# Side-chain substitutions in a minibinder for a MarR family regulator

The target was a MarR family winged helix-turn-helix transcriptional regulator from Alphaproteobacteria.

Target sequence: MVSKTPPDKGASAGQDDAPTRGQPRFGGFPIEDATRHLSNFYAGAQPDARSVAYFRTTRALVVAARRWRKLANDKVRSVGQSMARWETMYLLACARDDLSQRELARLIGVEGPTMVQMLNALERDGLIVRSQSQVDRRVVHNRITEKGREATRDIMAITNELRADILQDIPPEKLAIALEVLEQIHARLDDYC

Starting minibinder, 94 residues: SKTIMLLMMLDDILAIYDKLDRLMDIDGPDKKTAKELHEKIIFFLQALIHLMKKKFGEEYPEEIKEFEELFEKAKKNPKYLDEILDKIDKFLEQ

Computed backbone of the complex, before any changes:
């Protein structure tokens, strides 16, 4: 809800708050005024004491997923790949049928032109083959090559090593409990689909 | 508390950053969209750092100075965004 309109500060109160040298401006106002309105907005949205534990729990889930993705991608980039390229190849490797660029864009969550650029790069590297559908010539199908399967396995080896490194000091019984909790959260979230 | 408020602001910025990070991971990204996301992140990150300086500037002056220095780099190059956002997150969570 960052895009929510800040509370209206009203019309300028004349010139009583002339900006000091070096004070940045923010949405047409001195940063001090703009940040006061943002501070008030977020203070009013702050969860109550009962809800703080839930906030911190869902935040921990999101932060862990974000940090995992960033670390994994940094490792994968060191060998000339990326997690976005891996996502694409993984979906193609797991699919029973060839996937169209529209299906891939939806699954990955990117815009169509972005997906086309990604697929062209993968094809250029020999990791996929692209072909026009004989049923609907507007549709381009994508299929992973053996070279692409090898690249996918190499990326998986990197991420498997990273999982072992991160999780090795956590007792297996705690991991089992954590997995159970995450599966319950996932099931509850599925109810909203 | 005020730290929870700052974490809520950070999480909103991180949601925008996730979109930019994913776009930059793509071969040949849409440069116009990347620039727009970068500018939006900088817009709200400036406000967050200002508020952090007001709350923590006397007690943690060196940490705030580091955030301000990284912020100036992130304004010019979005590759610094991951570093500053991660450091702010770790600072607020401790």
């Amino acid at each position: 809800m960052v895009s929510k309109t800040p509370p209206d500060k009203g019309a300028s109160a004349g010139q009583d708050d002339a900006p000091t040298r070096g004070q940045p401006r923010f949405g047409g106002f001195p940063i001090e005024d703009a940040t006061r309105h943002l501070s008030n907005f977020y203070a009013g949205a702050q969860p109550d004491a009962r809800s703080v534990a839930y906030f911190r729990t869902t935040r921990a889930l999101v932060v862990a997923a974000r940090r995992w993705r960033k670390l994994a991608n940094d490792k994968v980039r060191s060998v000339g790949q990326s997690m976005a390229r891996w996502e694409t190849m993984y979906l193609l490797a797991c699919a029973r049928d060839d996937l169209s660029q529209r299906e891939l864009a939806r699954l990955i969550g990117v815009e169509g032109p972005t997906m086309v650029q990604m697929l062209n790069a993968l094809e250029r590297d020999g990791l996929i083959v692209r072909s026009q559908s004989q049923v609907d010539r507007r549709v381009v199908h994508n299929r992973i090559t053996e070279k692409g399967r090898e690249a996918t396995r190499d990326i998986m080896a990197i991420t498997n090593e990273l999982r072992a490194d991160i999780l090795q000091d956590i007792p297996p019984e705690k991991l089992a409990i954590a997995l159970e909790v995450l599966e319950q959260i996932h099931a509850r979230l599925d109810d909203y689909c | 508390s005020k730290t929870i408020m700052l974490l809520m602001m950070l999480d909103d910025i991180l949601a925008i950053y996730d979109k930019l990070d994913r776009l930059m991971d793509i071969d040949g990204p849409d440069k116009k969209t990347a620039k727009e996301l970068h500018e939006k992140i900088i817009f709200f990150l400036q406000a967050l750092i200002h508020l952090m300086k007001k709350k923590f500037g006397e007690e943690y002056p060196e940490e705030i100075k580091e955030f301000e220095e990284l912020f100036e780099k992130a304004k010019k190059n979005p590759k610094y965004l991951d570093e500053i956002l991660d450091k702010i997150d770790k600072f607020l969570e401790q």

The site was largely helical. Binder helix 1 ran from target Tyr42 and Phe55 along a basic surface that included Arg59, Arg66 and Arg69, and the following loop reached target Thr114 and Met118. Helix 2 met target Phe26, Ile31 and Thr35, while helix 4 presented acidic side chains to the basic surface.

All structures and outcomes described here were computed, and none was measured. Each variant was compared with the template, the best design up to that point.

## 1. R22H

Binder Arg22, in helix 1, formed a salt bridge with target Glu87 and a hydrogen bond to the Ile108 backbone, but lay near the like charge of Arg69. With histidine, predicted binding was essentially unchanged, and the template was kept. His22 only grazed target Arg69 and Val110, so relief of repulsion may have offset the lost bonds.

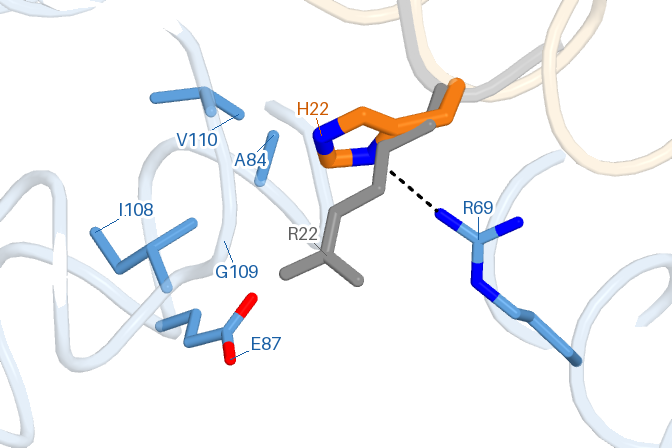
R22H near target Arg69, Glu87 and Ile108, with the old side chain in gray, the new one in orange and target residues in blue. In every panel, a dashed line is a polar contact in that particular model; the text goes by what most predictions agree on, which may be fewer bonds.

## 2. D25E

Binder Asp25, at the end of helix 1, paired with target Arg77 and hydrogen-bonded to Asn73 and the Ala84 backbone. Glutamate was predicted to stabilize the complex, and this variant became the template. Glu25 kept the Ala84 bond, added a backbone hydrogen bond to target Ser82 and switched its salt bridge to Arg69, while the backbone of binder Met24 engaged Arg77. The extra methylene probably helped the carboxylate reach Arg69, outweighing losses such as the bridge from binder Asp82 to target Lys70.

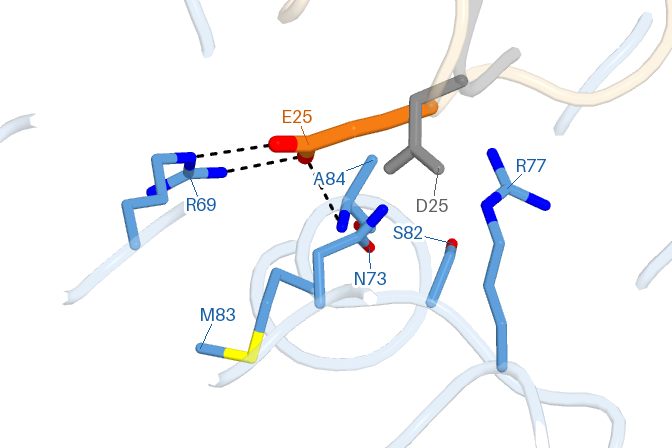
D25E among target Arg69, Asn73, Arg77, Ser82 and Ala84.

## 3. D11N

In helix 1, binder Asp11 formed a salt bridge with target Arg59. Predicted binding was far weaker with asparagine, and the substitution was dropped. Asn11 touched target Phe55 and Arg59 without an ion pair, and binder Ile4, Met5 and Leu7 each lost a contact. Because the two side chains are similar in size, the missing charge was the likely cause.

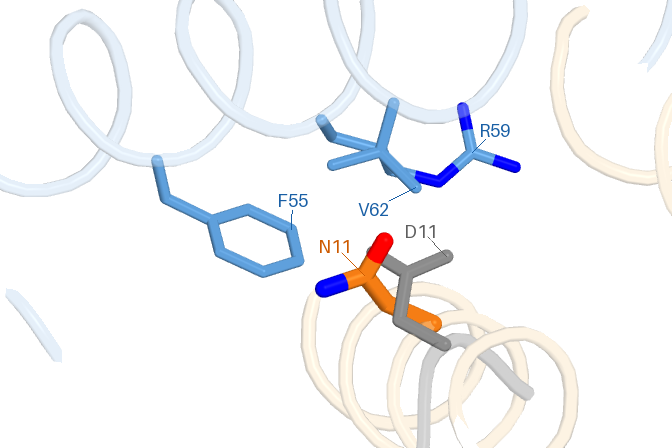
D11N beside target Phe55, Arg59 and Val62.

## 4. E58K

Binder Glu58, in helix 2, had no lasting contact with the target. Reversing its charge left predicted binding about the same, so glutamate stayed. Lys58 also found no partner, presumably lying too far from the interface to matter.

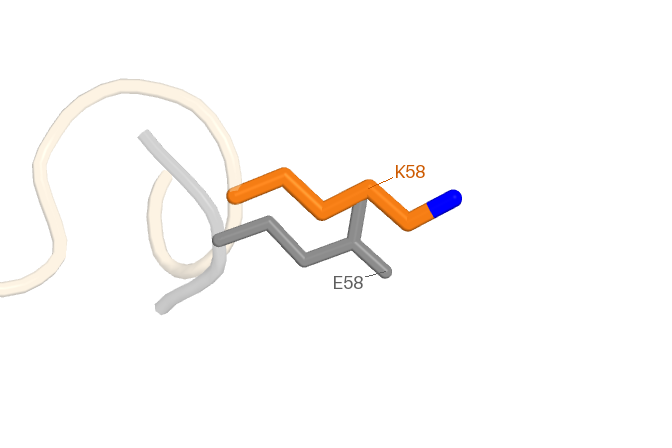
E58K, with no target residue near enough to be shown.

## 5. I26M

Binder Ile26, in the loop after helix 1, rested against target Thr114 and Met118. Methionine gave stronger predicted binding and joined D25E in the template. Met26 kept both contacts and also reached target Val110, although binder Arg22 lost its hydrogen bond to target Ile108. A longer, unbranched side chain probably fitted this largely nonpolar patch more fully.

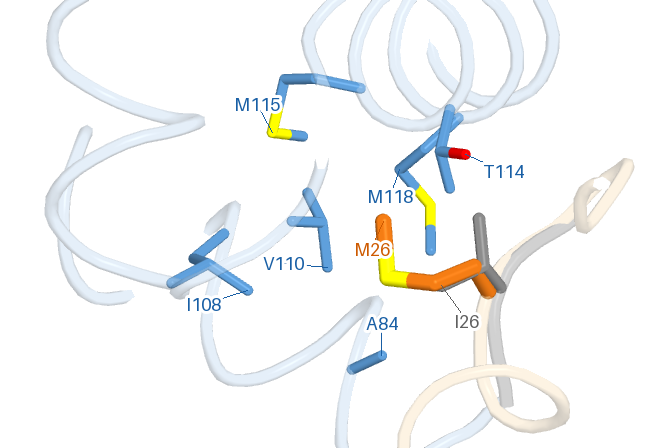
I26M against target Val110, Thr114, Met115 and Met118.

## 6. L7F

Binder Leu7, in helix 1, lay against target Phe55 and Arg59. Phenylalanine was predicted to destabilize the complex, and leucine was retained. Phe7 touched the same residues, and binder Leu23 gained a contact with target Thr114, so the contacts did not explain the result. The rigid ring may have fitted the space less comfortably.

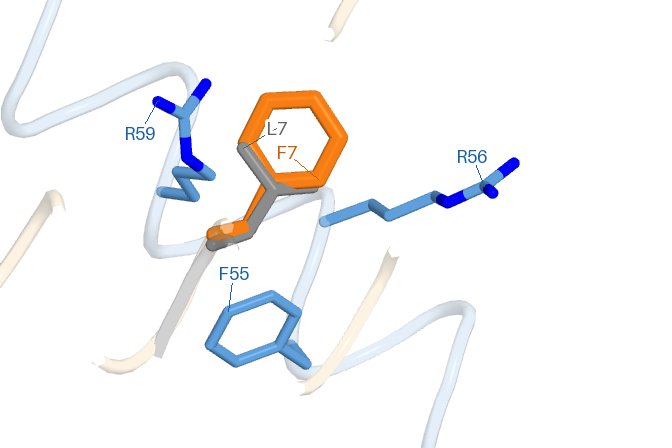
L7F next to target Phe55, Arg56 and Arg59.

## 7. D12F

Binder Asp12, in helix 1, touched target Val2 and hydrogen-bonded to Tyr42. The phenylalanine variant had weaker predicted binding and was set aside. Phe12 made no persistent contact, and binder Ile4 and Met5 lost some of theirs. The ring could not replace the hydrogen bond, which may have helped seat the start of the helix.

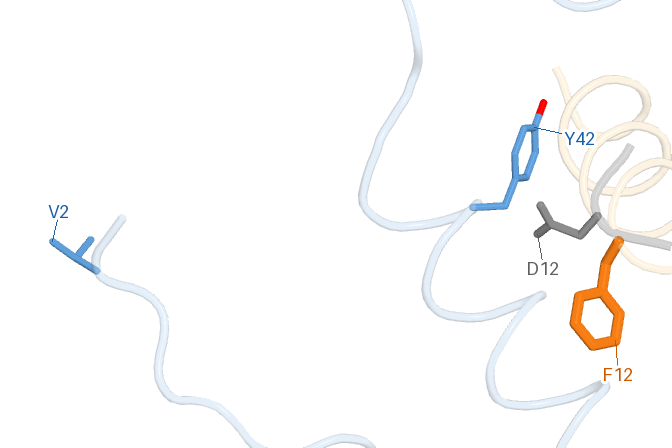
D12F with target Val2 and Tyr42.

## 8. P29Y

Binder Pro29, in the loop after helix 1, only brushed target Thr114. Tyrosine made little difference to predicted binding and was not adopted. Tyr29 did not settle against the target, suggesting that its added surface went unused.

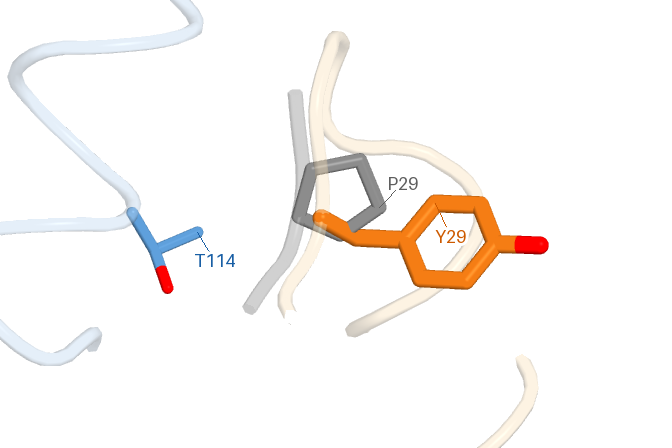
P29Y near target Thr114.

## 9. F44L

In helix 2, binder Phe44 leaned on target Leu38. Predicted binding was similar with leucine, and the template stood. Leu44 preserved the contact, so either hydrophobic side chain apparently sufficed.

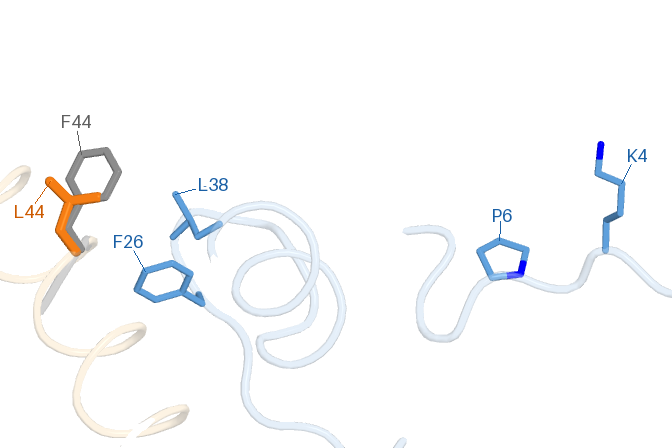
F44L with target Phe26 and Leu38.

## 10. R22P

In the current template, binder Arg22 lay against target Arg69 despite their like charges. Proline was predicted to destabilize the complex greatly and was rejected. Pro22 had no regular target contact. Nearby, binder Asp21 and Glu25 lost their bridges to target Lys70 and Arg69, respectively, although other ion pairs formed. Since histidine had been tolerated, the likely cause was distortion of helix 1 by proline, which lacks the amide hydrogen needed for helical bonding.

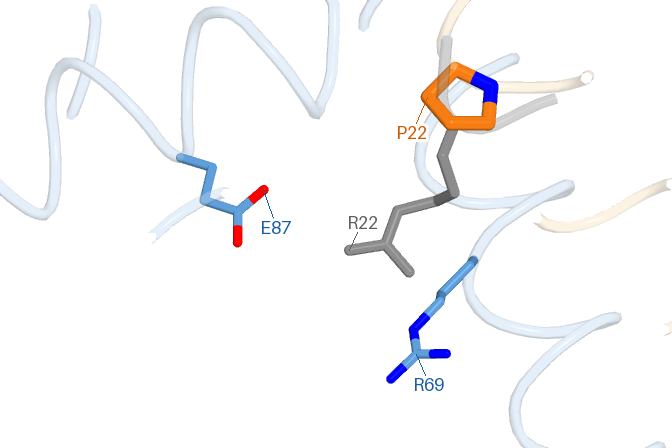
R22P beside target Arg69 and Glu87.

## 11. Y17A

Binder Tyr17, in helix 1, made only glancing contact with target Lys70. Predicted binding was stronger with alanine, which was carried into the template. Ala17 itself scarcely reached target Arg66, but salt bridges formed from binder Asp21 to Arg66 and from binder Asp82 to Lys70. Removing the ring may have given these charged groups room to pair, and alanine also favors helices.

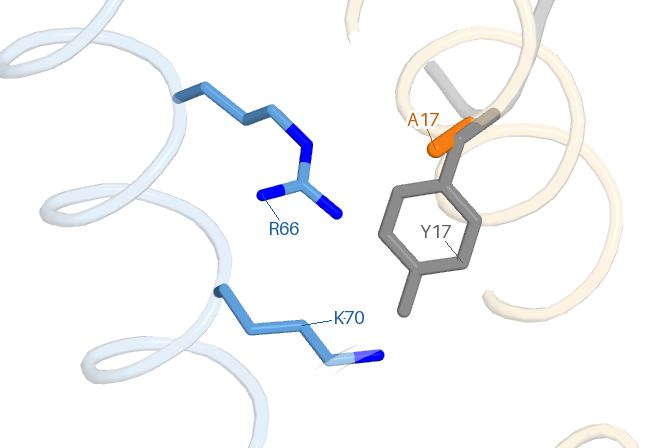
Y17A near target Arg66 and Lys70.

## 12. E58K

The charge reversal at binder Glu58, still without a target partner, was repeated on the updated template. It was again neutral for predicted binding and was not retained. Lys58 remained unengaged, and a new contact between binder Ile4 and target Val52 brought no evident benefit.

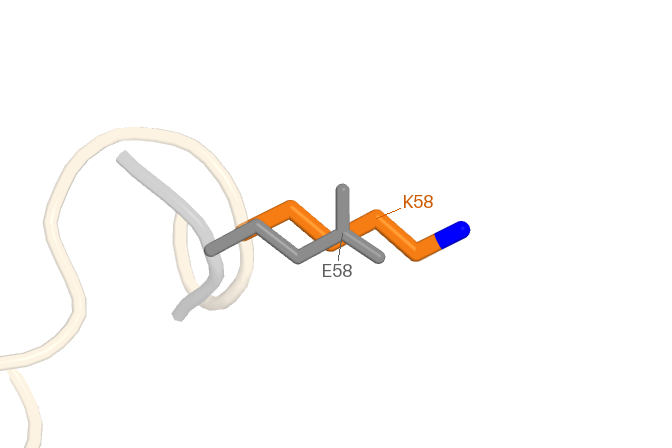
E58K on the updated template, with no target residue within drawing range.

## 13. A47V

Binder Ala47, in helix 2, touched target Phe26. Valine left the predicted stability of the complex much as before, so alanine stayed. Val47 instead met target Ile31, Thr35 and Leu38, while binder His50 and Lys54 lost their polar bonds to target Glu32. The gains and losses may have cancelled.

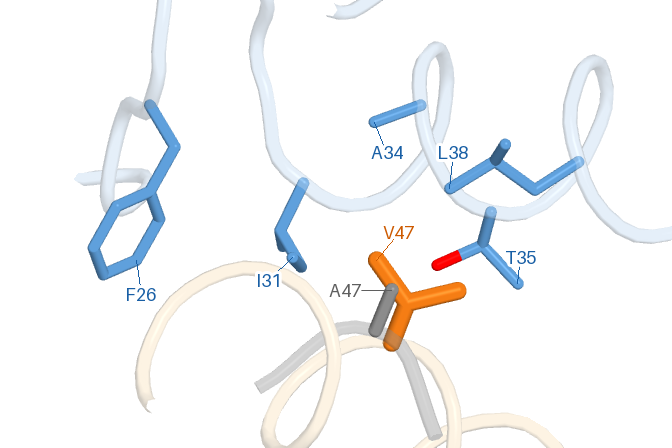
A47V among target Phe26, Ile31, Thr35 and Leu38.

## 14. G28Q

Binder Gly28, in the loop after helix 1, sat just within reach of target Gln117. Predicted binding held steady with glutamine, and the template was unchanged. Gln28 made fuller contact with Gln117, but such a polar, peripheral contact probably offered little over contact with water.

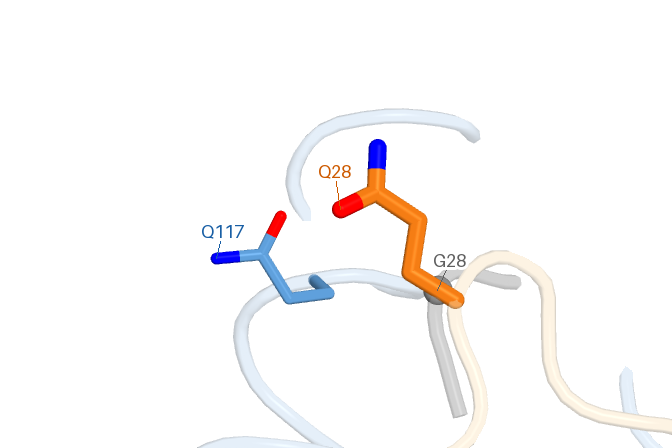
G28Q beside target Gln117.

## 15. K75W

Binder Lys75, in helix 3, made no sustained target contact. Tryptophan was predicted neither to stabilize nor to destabilize the complex appreciably, and lysine was kept. Trp75 reached target Gly22 and Pro24, in a stretch that may be too flexible to reward extra packing.

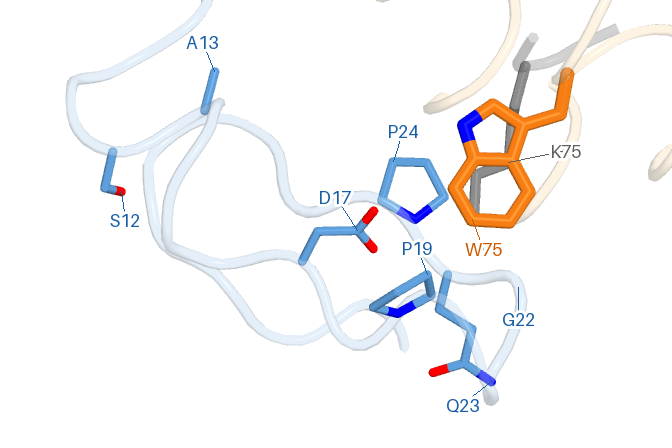
K75W near target Gly22, Gln23 and Pro24.

## The final design and what the target favors

The best design was variant 11, which combined D25E, I26M and Y17A. Its predicted binding was far stronger than that of the start, and its interface was modelled with confidence.

Final sequence: SKTIMLLMMLDDILAIADKLDRLMEMDGPDKKTAKELHEKIIFFLQALIHLMKKKFGEEYPEEIKEFEELFEKAKKNPKYLDEILDKIDKFLEQ

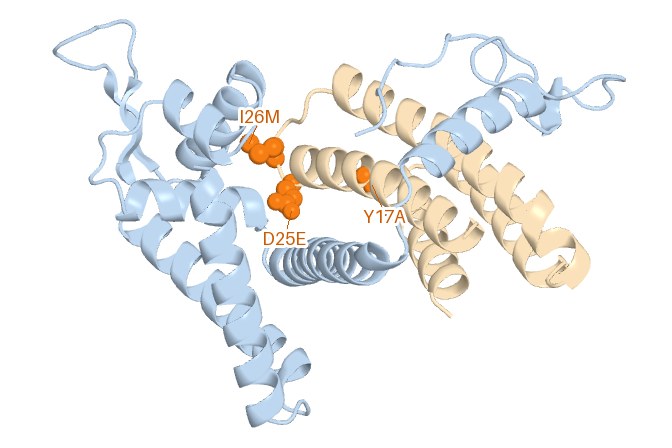
The final complex, with the target in pale blue, the binder in pale orange and the side chains of binder Ala17, Glu25 and Met26 as orange spheres.

The predictions favored an interface carried mainly by binder helix 1. Its nonpolar Ile4, Met5, Leu7, Met8 and Met9 covered the region around target Tyr42 and Phe55, with leucine preferred to phenylalanine at position 7. Acidic binder residues served specific target partners: Asp11 for Arg59, Asp12 for Tyr42 and the longer Glu25 for Arg69. A small residue suited position 17, and a long, flexible hydrophobic one suited position 26. Helix 2 added nonpolar packing and helix 4 added salt bridges through Asp82, Asp89 and Glu93, although those acids were never varied.

The predictions argued against removing the charge at binder position 11, placing phenylalanine at 7 or 12, and putting proline into the helix at 22. Larger side chains at the peripheral positions 28, 29 and 75 brought no clear predicted gain.